Engineer: The target is a DUF3231 family protein from Mesobacillus, and the site spans several helices and adjoining loops.

The target sequence is MDMENNHVHIKLTTAEIATLWRTYIQNTAVRCFYKYFLQYLQDEEIKSIIKETVVLVETVIGKVETIFEKENFPIPKGFSDKDIDLSAPALYTDLFALSFLYRGGQVIIPQYANTLSRVTRIDIYNFYGVFKQ

The starting 93-residue minibinder is SDEEKLEKLYEILQNFEDKDEDELLEELEDILKDYDEDDLPVFQFLDMVEFLDEMFEDMLEDVDDDETRALYKAMKRSMFAFLFNWLKRTLES

This is the structural model for those sequences.
């Protein structure tokens, strides 16, 4: 174990790995949804909000990737454009996209807060603690 | 067979309107129970179904006309197809 200081690395626990995987999978999926929405959104204010959200989601994805790489843990197979059904109608409205963002946050934020009771490594605790606010 | 289970899985996801969240997850878990417990994508798939179902349940509470409700349910079916494509791709690799 050699994480916290020069002499000891504390490995990710099974619970920490599982929650980081959940975070990665969820964020890659919503990234795909949001990027798909941006192809047809018309309201510039809603587009700006969704674009800002994509930046946050990509930051989360990148931080999880960095944690896994530092621990020599393989990056999970995330959601990608290959998984999108291209025959799906472009039915998503500006209001739907905003509602999806709002309700997604209401589901995801409590999940991250609940994760804090299951992690022991301080860097992982701090990672999820940022979203409590 | 795996192919038969995947076909049934897709059919359940496309006909979810007759089910609440707990019933839907229970049927999906039953179909997937024979997959390797160490196959993390199955757990992640079920977690994503729950995530989307919760989101759409909340979104549908705000909808008061049948046309918009039908549209949102079609969007949910489309997103469930996305989850199915991801699971199929992940299990085949």
């Amino acid at each position: 174990m050699d994480m916290e200081n020069n002499h000891v690395h504390i490995k990710l626990t099974t619970a920490e790995i599982a929650t980081l995987w959940r975070t990665y999978i969820q964020n890659t999926a919503v990234r795909c949804f949001y990027k798909y929405f941006l192809q047809y959104l018309q309201d510039e204010e809603i587009k700006s909000i969704i674009k800002e959200t994509v930046v946050l989601v990509e930051t989360v994805i990148g931080k999880v990737e960095t944690i896994f790489e530092k621990e020599n843990f393989p990056i999970p197979k995330g959601f990608s454009d290959k998984d999108i059904d291209l025959s799906a109608p472009a039915l998503y409205t500006d209001l739907f996209a905003l509602s999806f963002l709002y309700r997604g946050g209401q589901v995801i934020i409590p999940q991250y807060a609940n994760t804090l009771s299951r992690v022991t490594r301080i860097d992982i605790y701090n990672f999820y603690g940022v979203f409590k606010q | 067979s795996d192919e038969e289970k995947l076909e049934k899985l897709y059919e359940i996801l496309q006909n979810f309107e007759d089910k609440d969240e707990d019933e839907l997850l229970e049927e999906l878990e039953d179909i997937l129970k024979d997959y390797d417990e160490d196959d993390l994508p199955v757990f992640q798939f079920l977690d994503m179904v729950e995530f989307l179902d919760e989101m759409f349940e909340d979104m549908l509470e705000d909808v008061d006309d049948d046309e918009t409700r039908a549209l949102y349910k079609a969007m949910k079916r489309s997103m469930f197809a996305f989850l199915f494509n991801w699971l199929k791709r992940t299990l085949e690799s």

How do they meet?

Analyst: Mainly through the binder's third and fourth helices. Every structure and binding outcome here is predicted, not measured. Each round is compared with the parent sequence, the best binder so far.

Engineer: Is Y72->M + M75->Y + S78->I a gain-of-affinity combination?

Analyst: No, it reduces predicted affinity. On helix 4, M72 still touches target F96, and Y75 adds a hydrogen bond to target L91's backbone. But isoleucine lacks the hydroxyl that bonds S78 to target Y92, and binder F82 loses target C32, F79 and D83. The bulkier pair may shift the helix.

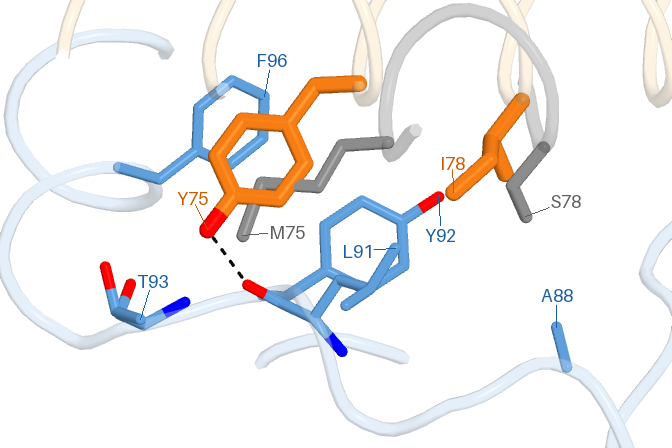
M75->Y + S78->I near target L91, Y92 and F96, with old side chains gray, new ones orange and target residues blue. Only one of the repeated predictions is pictured each time, with dashes for its possible hydrogen bonds; the text goes by what most predictions agree on, which may be fewer bonds.

Engineer: What is the expected affinity change for Q44->N + M48->L + F82->L?

Analyst: None to speak of. On helix 3, N44 keeps target I25, while L48 keeps target Q26 and F79 and adds A29. On helix 4, the smaller L82 gives up target A29 and C32. These changes may offset each other, and the parent sequence stays.

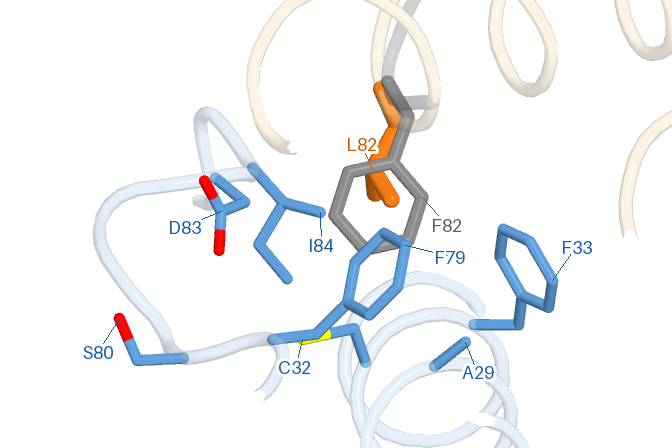
F82->L among target A29, C32, F33, F79 and I84.

Engineer: Is N85->Y good or bad news for binding?

Analyst: Very bad news, in the prediction. N85, on helix 4, hydrogen-bonds to the backbone of target D83. A large ring may not fit where that small amide sits, but the variant has no reliable bound structure to confirm this.

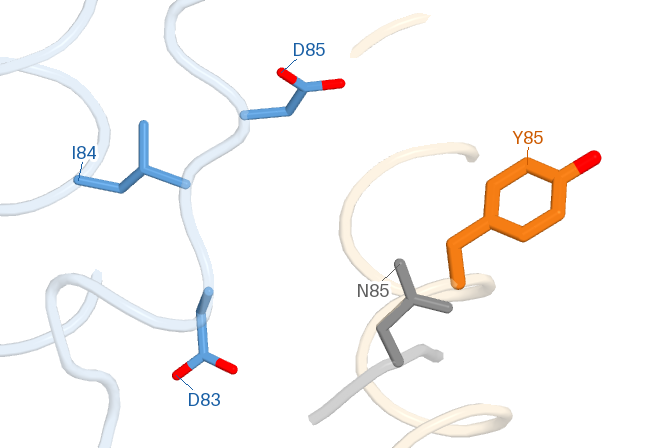
N85->Y beside target D83, I84 and D85.

Engineer: If the binder carries M59->Y + W86->F, does binding get stronger?

Analyst: No, it is predicted to weaken greatly. M59 on helix 3 nestles among target F96, S99, F100 and R103. W86 on helix 4 hydrogen-bonds to target K77's backbone, which phenylalanine's ring cannot do. The variant's placement is uncertain, and either substitution could be responsible.

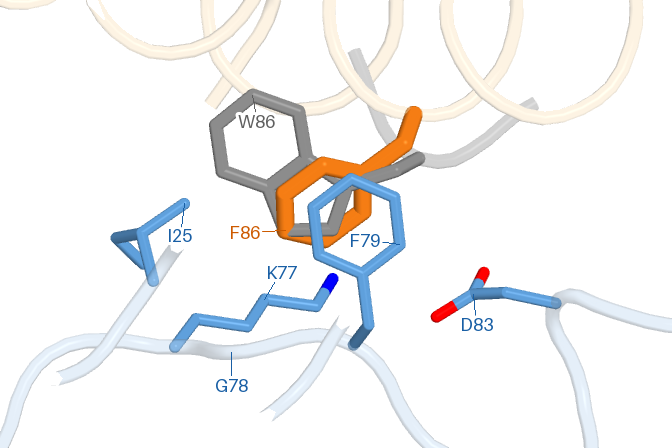
W86->F near target I25, K77, F79 and D83.

Engineer: L40->F: good idea or bad idea for binding?

Analyst: Good idea, predicted affinity rises, and F40 joins the parent sequence. This loop position rests against target W21 before and after, and an aromatic ring probably matches the flat tryptophan better. Binder R89 also gains a hydrogen bond to target S80.

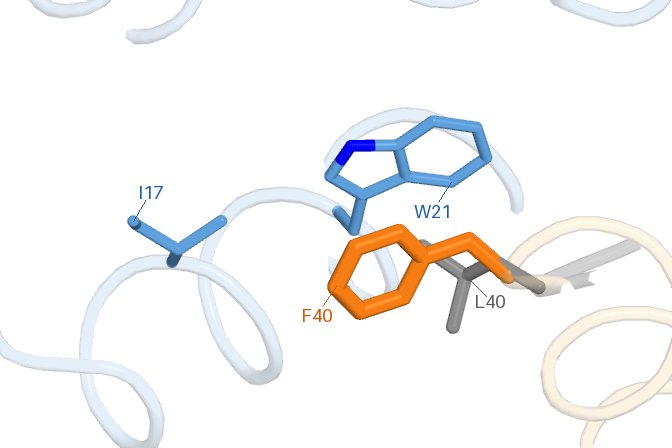
L40->F beside target I17 and W21.

Engineer: How does N85->K + R89->Y alter the interaction?

Analyst: The modelled interaction is greatly diminished, with no dependable binding arrangement. In the parent sequence, both helix 4 residues grip a target loop: N85 bonds to its D83 backbone, while R89 hydrogen-bonds to its G78 and S80 and forms a salt bridge with D83. Lysine and tyrosine probably cannot reproduce that network.

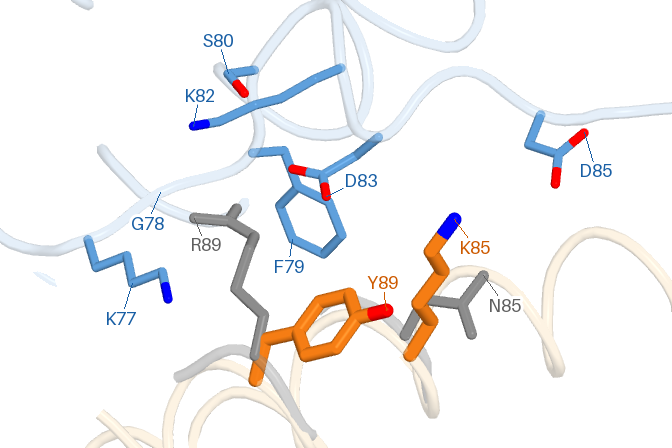
N85->K + R89->Y along target G78, S80, K82 and D83.

Engineer: Does L52->P + W86->Q gain affinity?

Analyst: No, it sharply reduces predicted affinity. Binder L52 touches target F33, and W86 lies against target I25, F79 and D83. Proline may disrupt helix 3, and glutamine removes a broad aromatic surface, but the new contacts cannot be placed reliably.

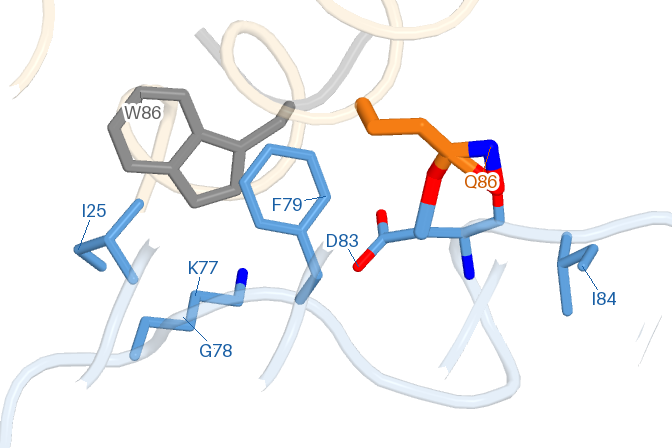
W86->Q near target I25, K77, F79 and D83.

Engineer: What affinity change is expected for F56->E?

Analyst: A large predicted decrease, and no trustworthy complex emerges. F56 on helix 3 leans on target F96. The likely cost is putting a negative charge against an aromatic patch that offers it no partner.

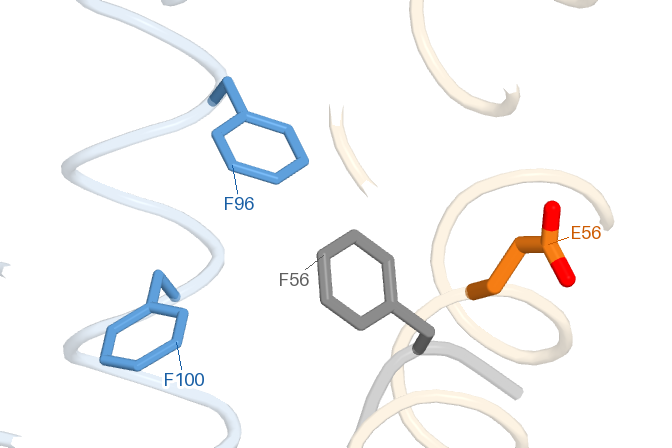
F56->E facing target F96 and F100.

Engineer: Is D58->G + T90->V good or bad news for binding?

Analyst: Good news, as predicted binding improves, and both enter the parent sequence. On helix 3, D58's contact with target R103 becomes a hydrogen bond from the glycine backbone. On helix 4, position 90 only grazes target K77 either way. The contacts do not clearly explain the gain, and neither substitution can be credited alone.

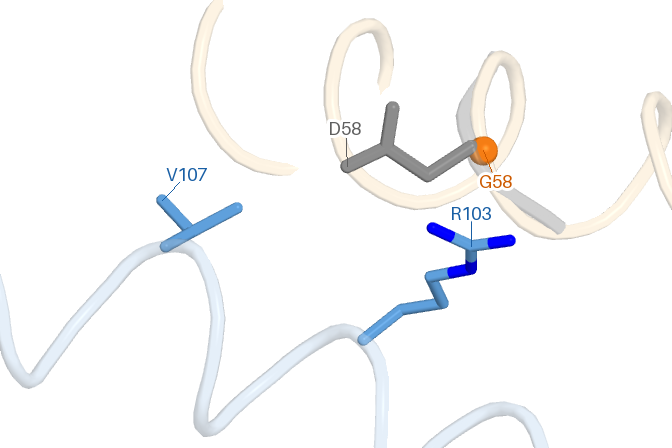
D58->G beside target R103 and V107.

Engineer: With L71->R, would binding get stronger?

Analyst: No, predicted binding stays about the same, so L71 remains. This helix 4 position touches target L91 in both versions, perhaps because arginine's long carbon stem can stand in for leucine.

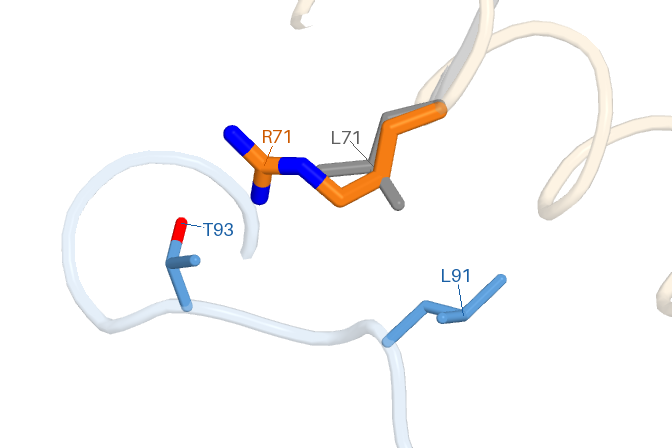
L71->R near target L91 and T93.

Engineer: Q44->N alone: good idea or bad idea?

Analyst: Neither, really. Computed binding holds steady. The shorter amide on helix 3 keeps target I25 but loses W21. Meanwhile binder P41 reaches that tryptophan and binder F40 reaches target A18, possibly compensating. The parent sequence keeps Q44.

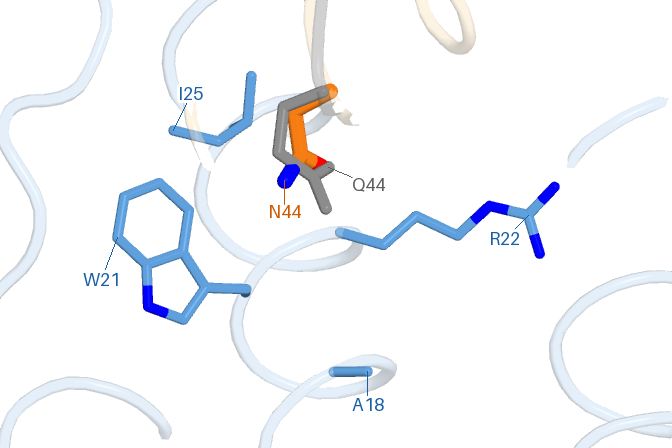
Q44->N among target A18, W21, R22 and I25.

Engineer: State how E21->A + Q44->N + W86->Y alters the interaction.

Analyst: The predicted interaction is diminished. Binder position 21, on helix 2, has no lasting target contact either way, and N44 hydrogen-bonds to target W21. Y86 keeps the bond to target K77's backbone and trades target I25 for G78. Binder M48 also loses I25. Thinner coverage there might matter, but the contacts identify no clear cause.

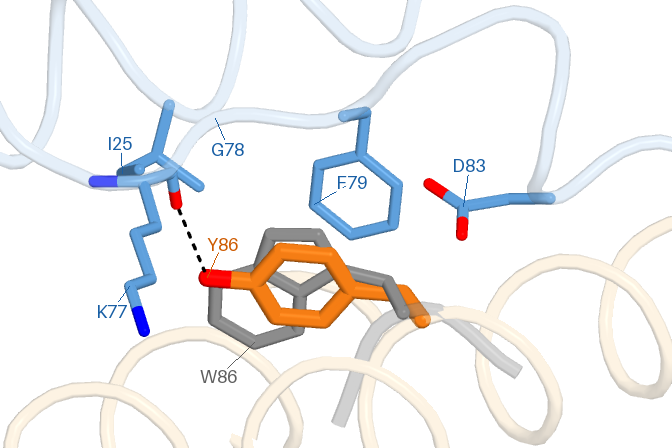
W86->Y near target I25, K77, G78 and F79.

Engineer: Is A81->K a gain-of-affinity substitution?

Analyst: No, it reduces predicted affinity. A81 on helix 4 makes no consistent target contact, whereas lysine reaches target D85. Despite the opposite charges, no salt bridge appears, and the added contact leaves the decline unexplained.

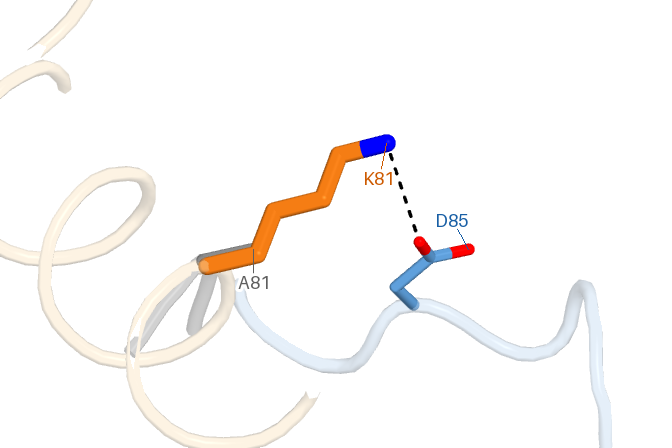
A81->K beside target D85.

Engineer: What is the expected affinity change for G58->I?

Analyst: Essentially none is predicted, so G58 stays. Isoleucine rests against target R103 in place of glycine's backbone hydrogen bond. Since such different residues fare alike on helix 3, neither that bond nor glycine's small size seems essential.

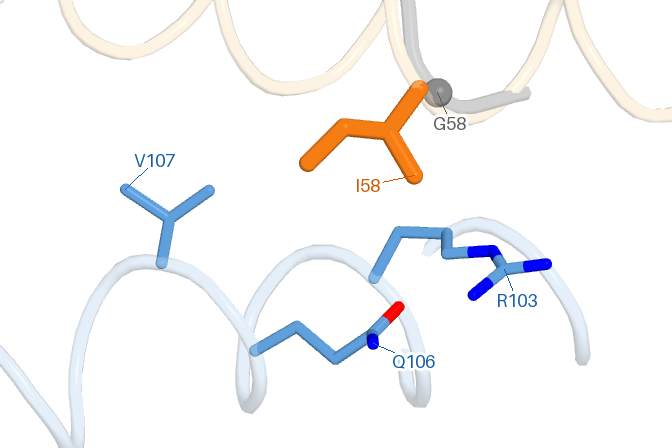
G58->I near target R103, Q106 and V107.

Engineer: Is M48->L + M59->Q good or bad news for binding?

Analyst: Bad news, with a large predicted loss. On helix 3, L48 loses target I25, while Q59 leaves target F96 and F100 and only brushes S99 and R103. Binder D62's salt bridge to target R103 and N85's bond to target D83 also vanish. Since L48 is tolerated in an earlier combination, I suspect the polar glutamine in methionine's hydrophobic seat, though it is not tested alone.

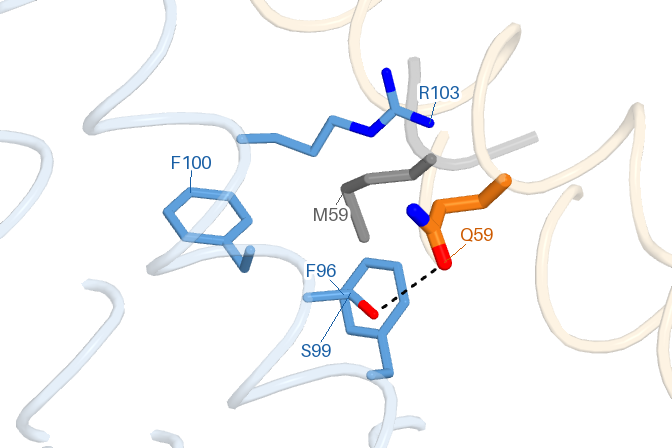
M59->Q among target F96, S99, F100 and R103.

Engineer: If the binder carries M48->V + M75->A + W86->Y, does binding get stronger?

Analyst: Yes, it is predicted to get stronger, and all three are kept. V48 on helix 3 holds target I25 and Q26 but releases F79. A75 on helix 4 keeps target F96 and gives up L91 and Y92. Y86 preserves the bond to target K77's backbone and lies against target G78 and F79. Binder P41 and F45 now meet target W21. Smaller side chains may let the helices settle differently. Y86 also appears in a combination that fares worse, so the credit belongs to the set.

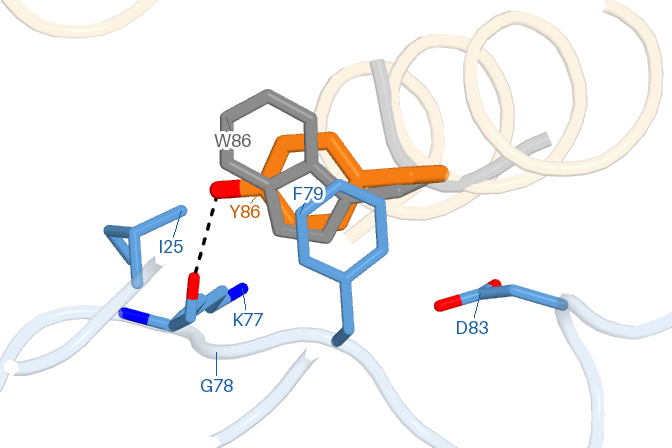
W86->Y beside target K77, G78, F79 and D83.

Engineer: Which design is best overall?

Analyst: The one carrying L40->F + M48->V + D58->G + M75->A + W86->Y + T90->V. Its predicted binding is far better than the starting design's, and its interface is modelled with confidence.

Its sequence is SDEEKLEKLYEILQNFEDKDEDELLEELEDILKDYDEDDFPVFQFLDVVEFLDEMFEGMLEDVDDDETRALYKAAKRSMFAFLFNYLKRVLES

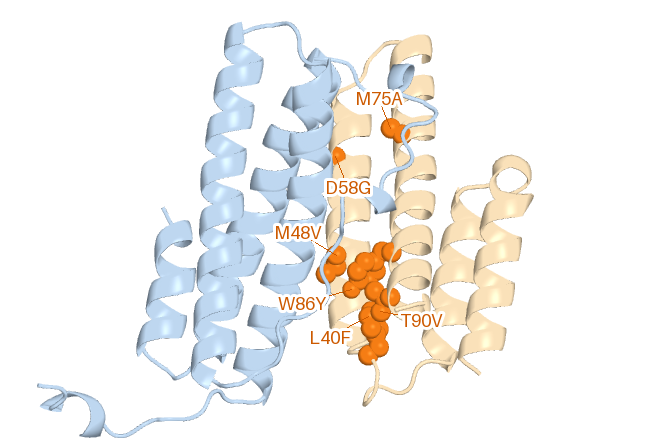
The whole final complex, with the target pale blue, the binder pale orange and side chains that differ from the start as orange spheres.

Engineer: What does this target want from a binder?

Analyst: The predictions favor a hydrophobic core with polar anchors around it. Binder F51, M55, F56 and M59 cover the target helix bearing F96, F100 and V107, while acidic binder D47, E61 and D62 pair with target R22 or R103. An aromatic ring at binder position 40 suits target W21.

Along the target loop from K77 to D83, they favor a small amide at binder 85, arginine at 89, and a ring that can donate a hydrogen bond at 86. Compact residues at binder 48 and 75 work together with Y86, and positions 44, 58 and 71 tolerate some variation.

They disfavor negative charge at binder 56, tyrosine at 85 and lysine at 81. On the weaker evidence of combined substitutions, they also argue against replacing M59, putting proline in helix 3, or adding bulk at 75 and 78.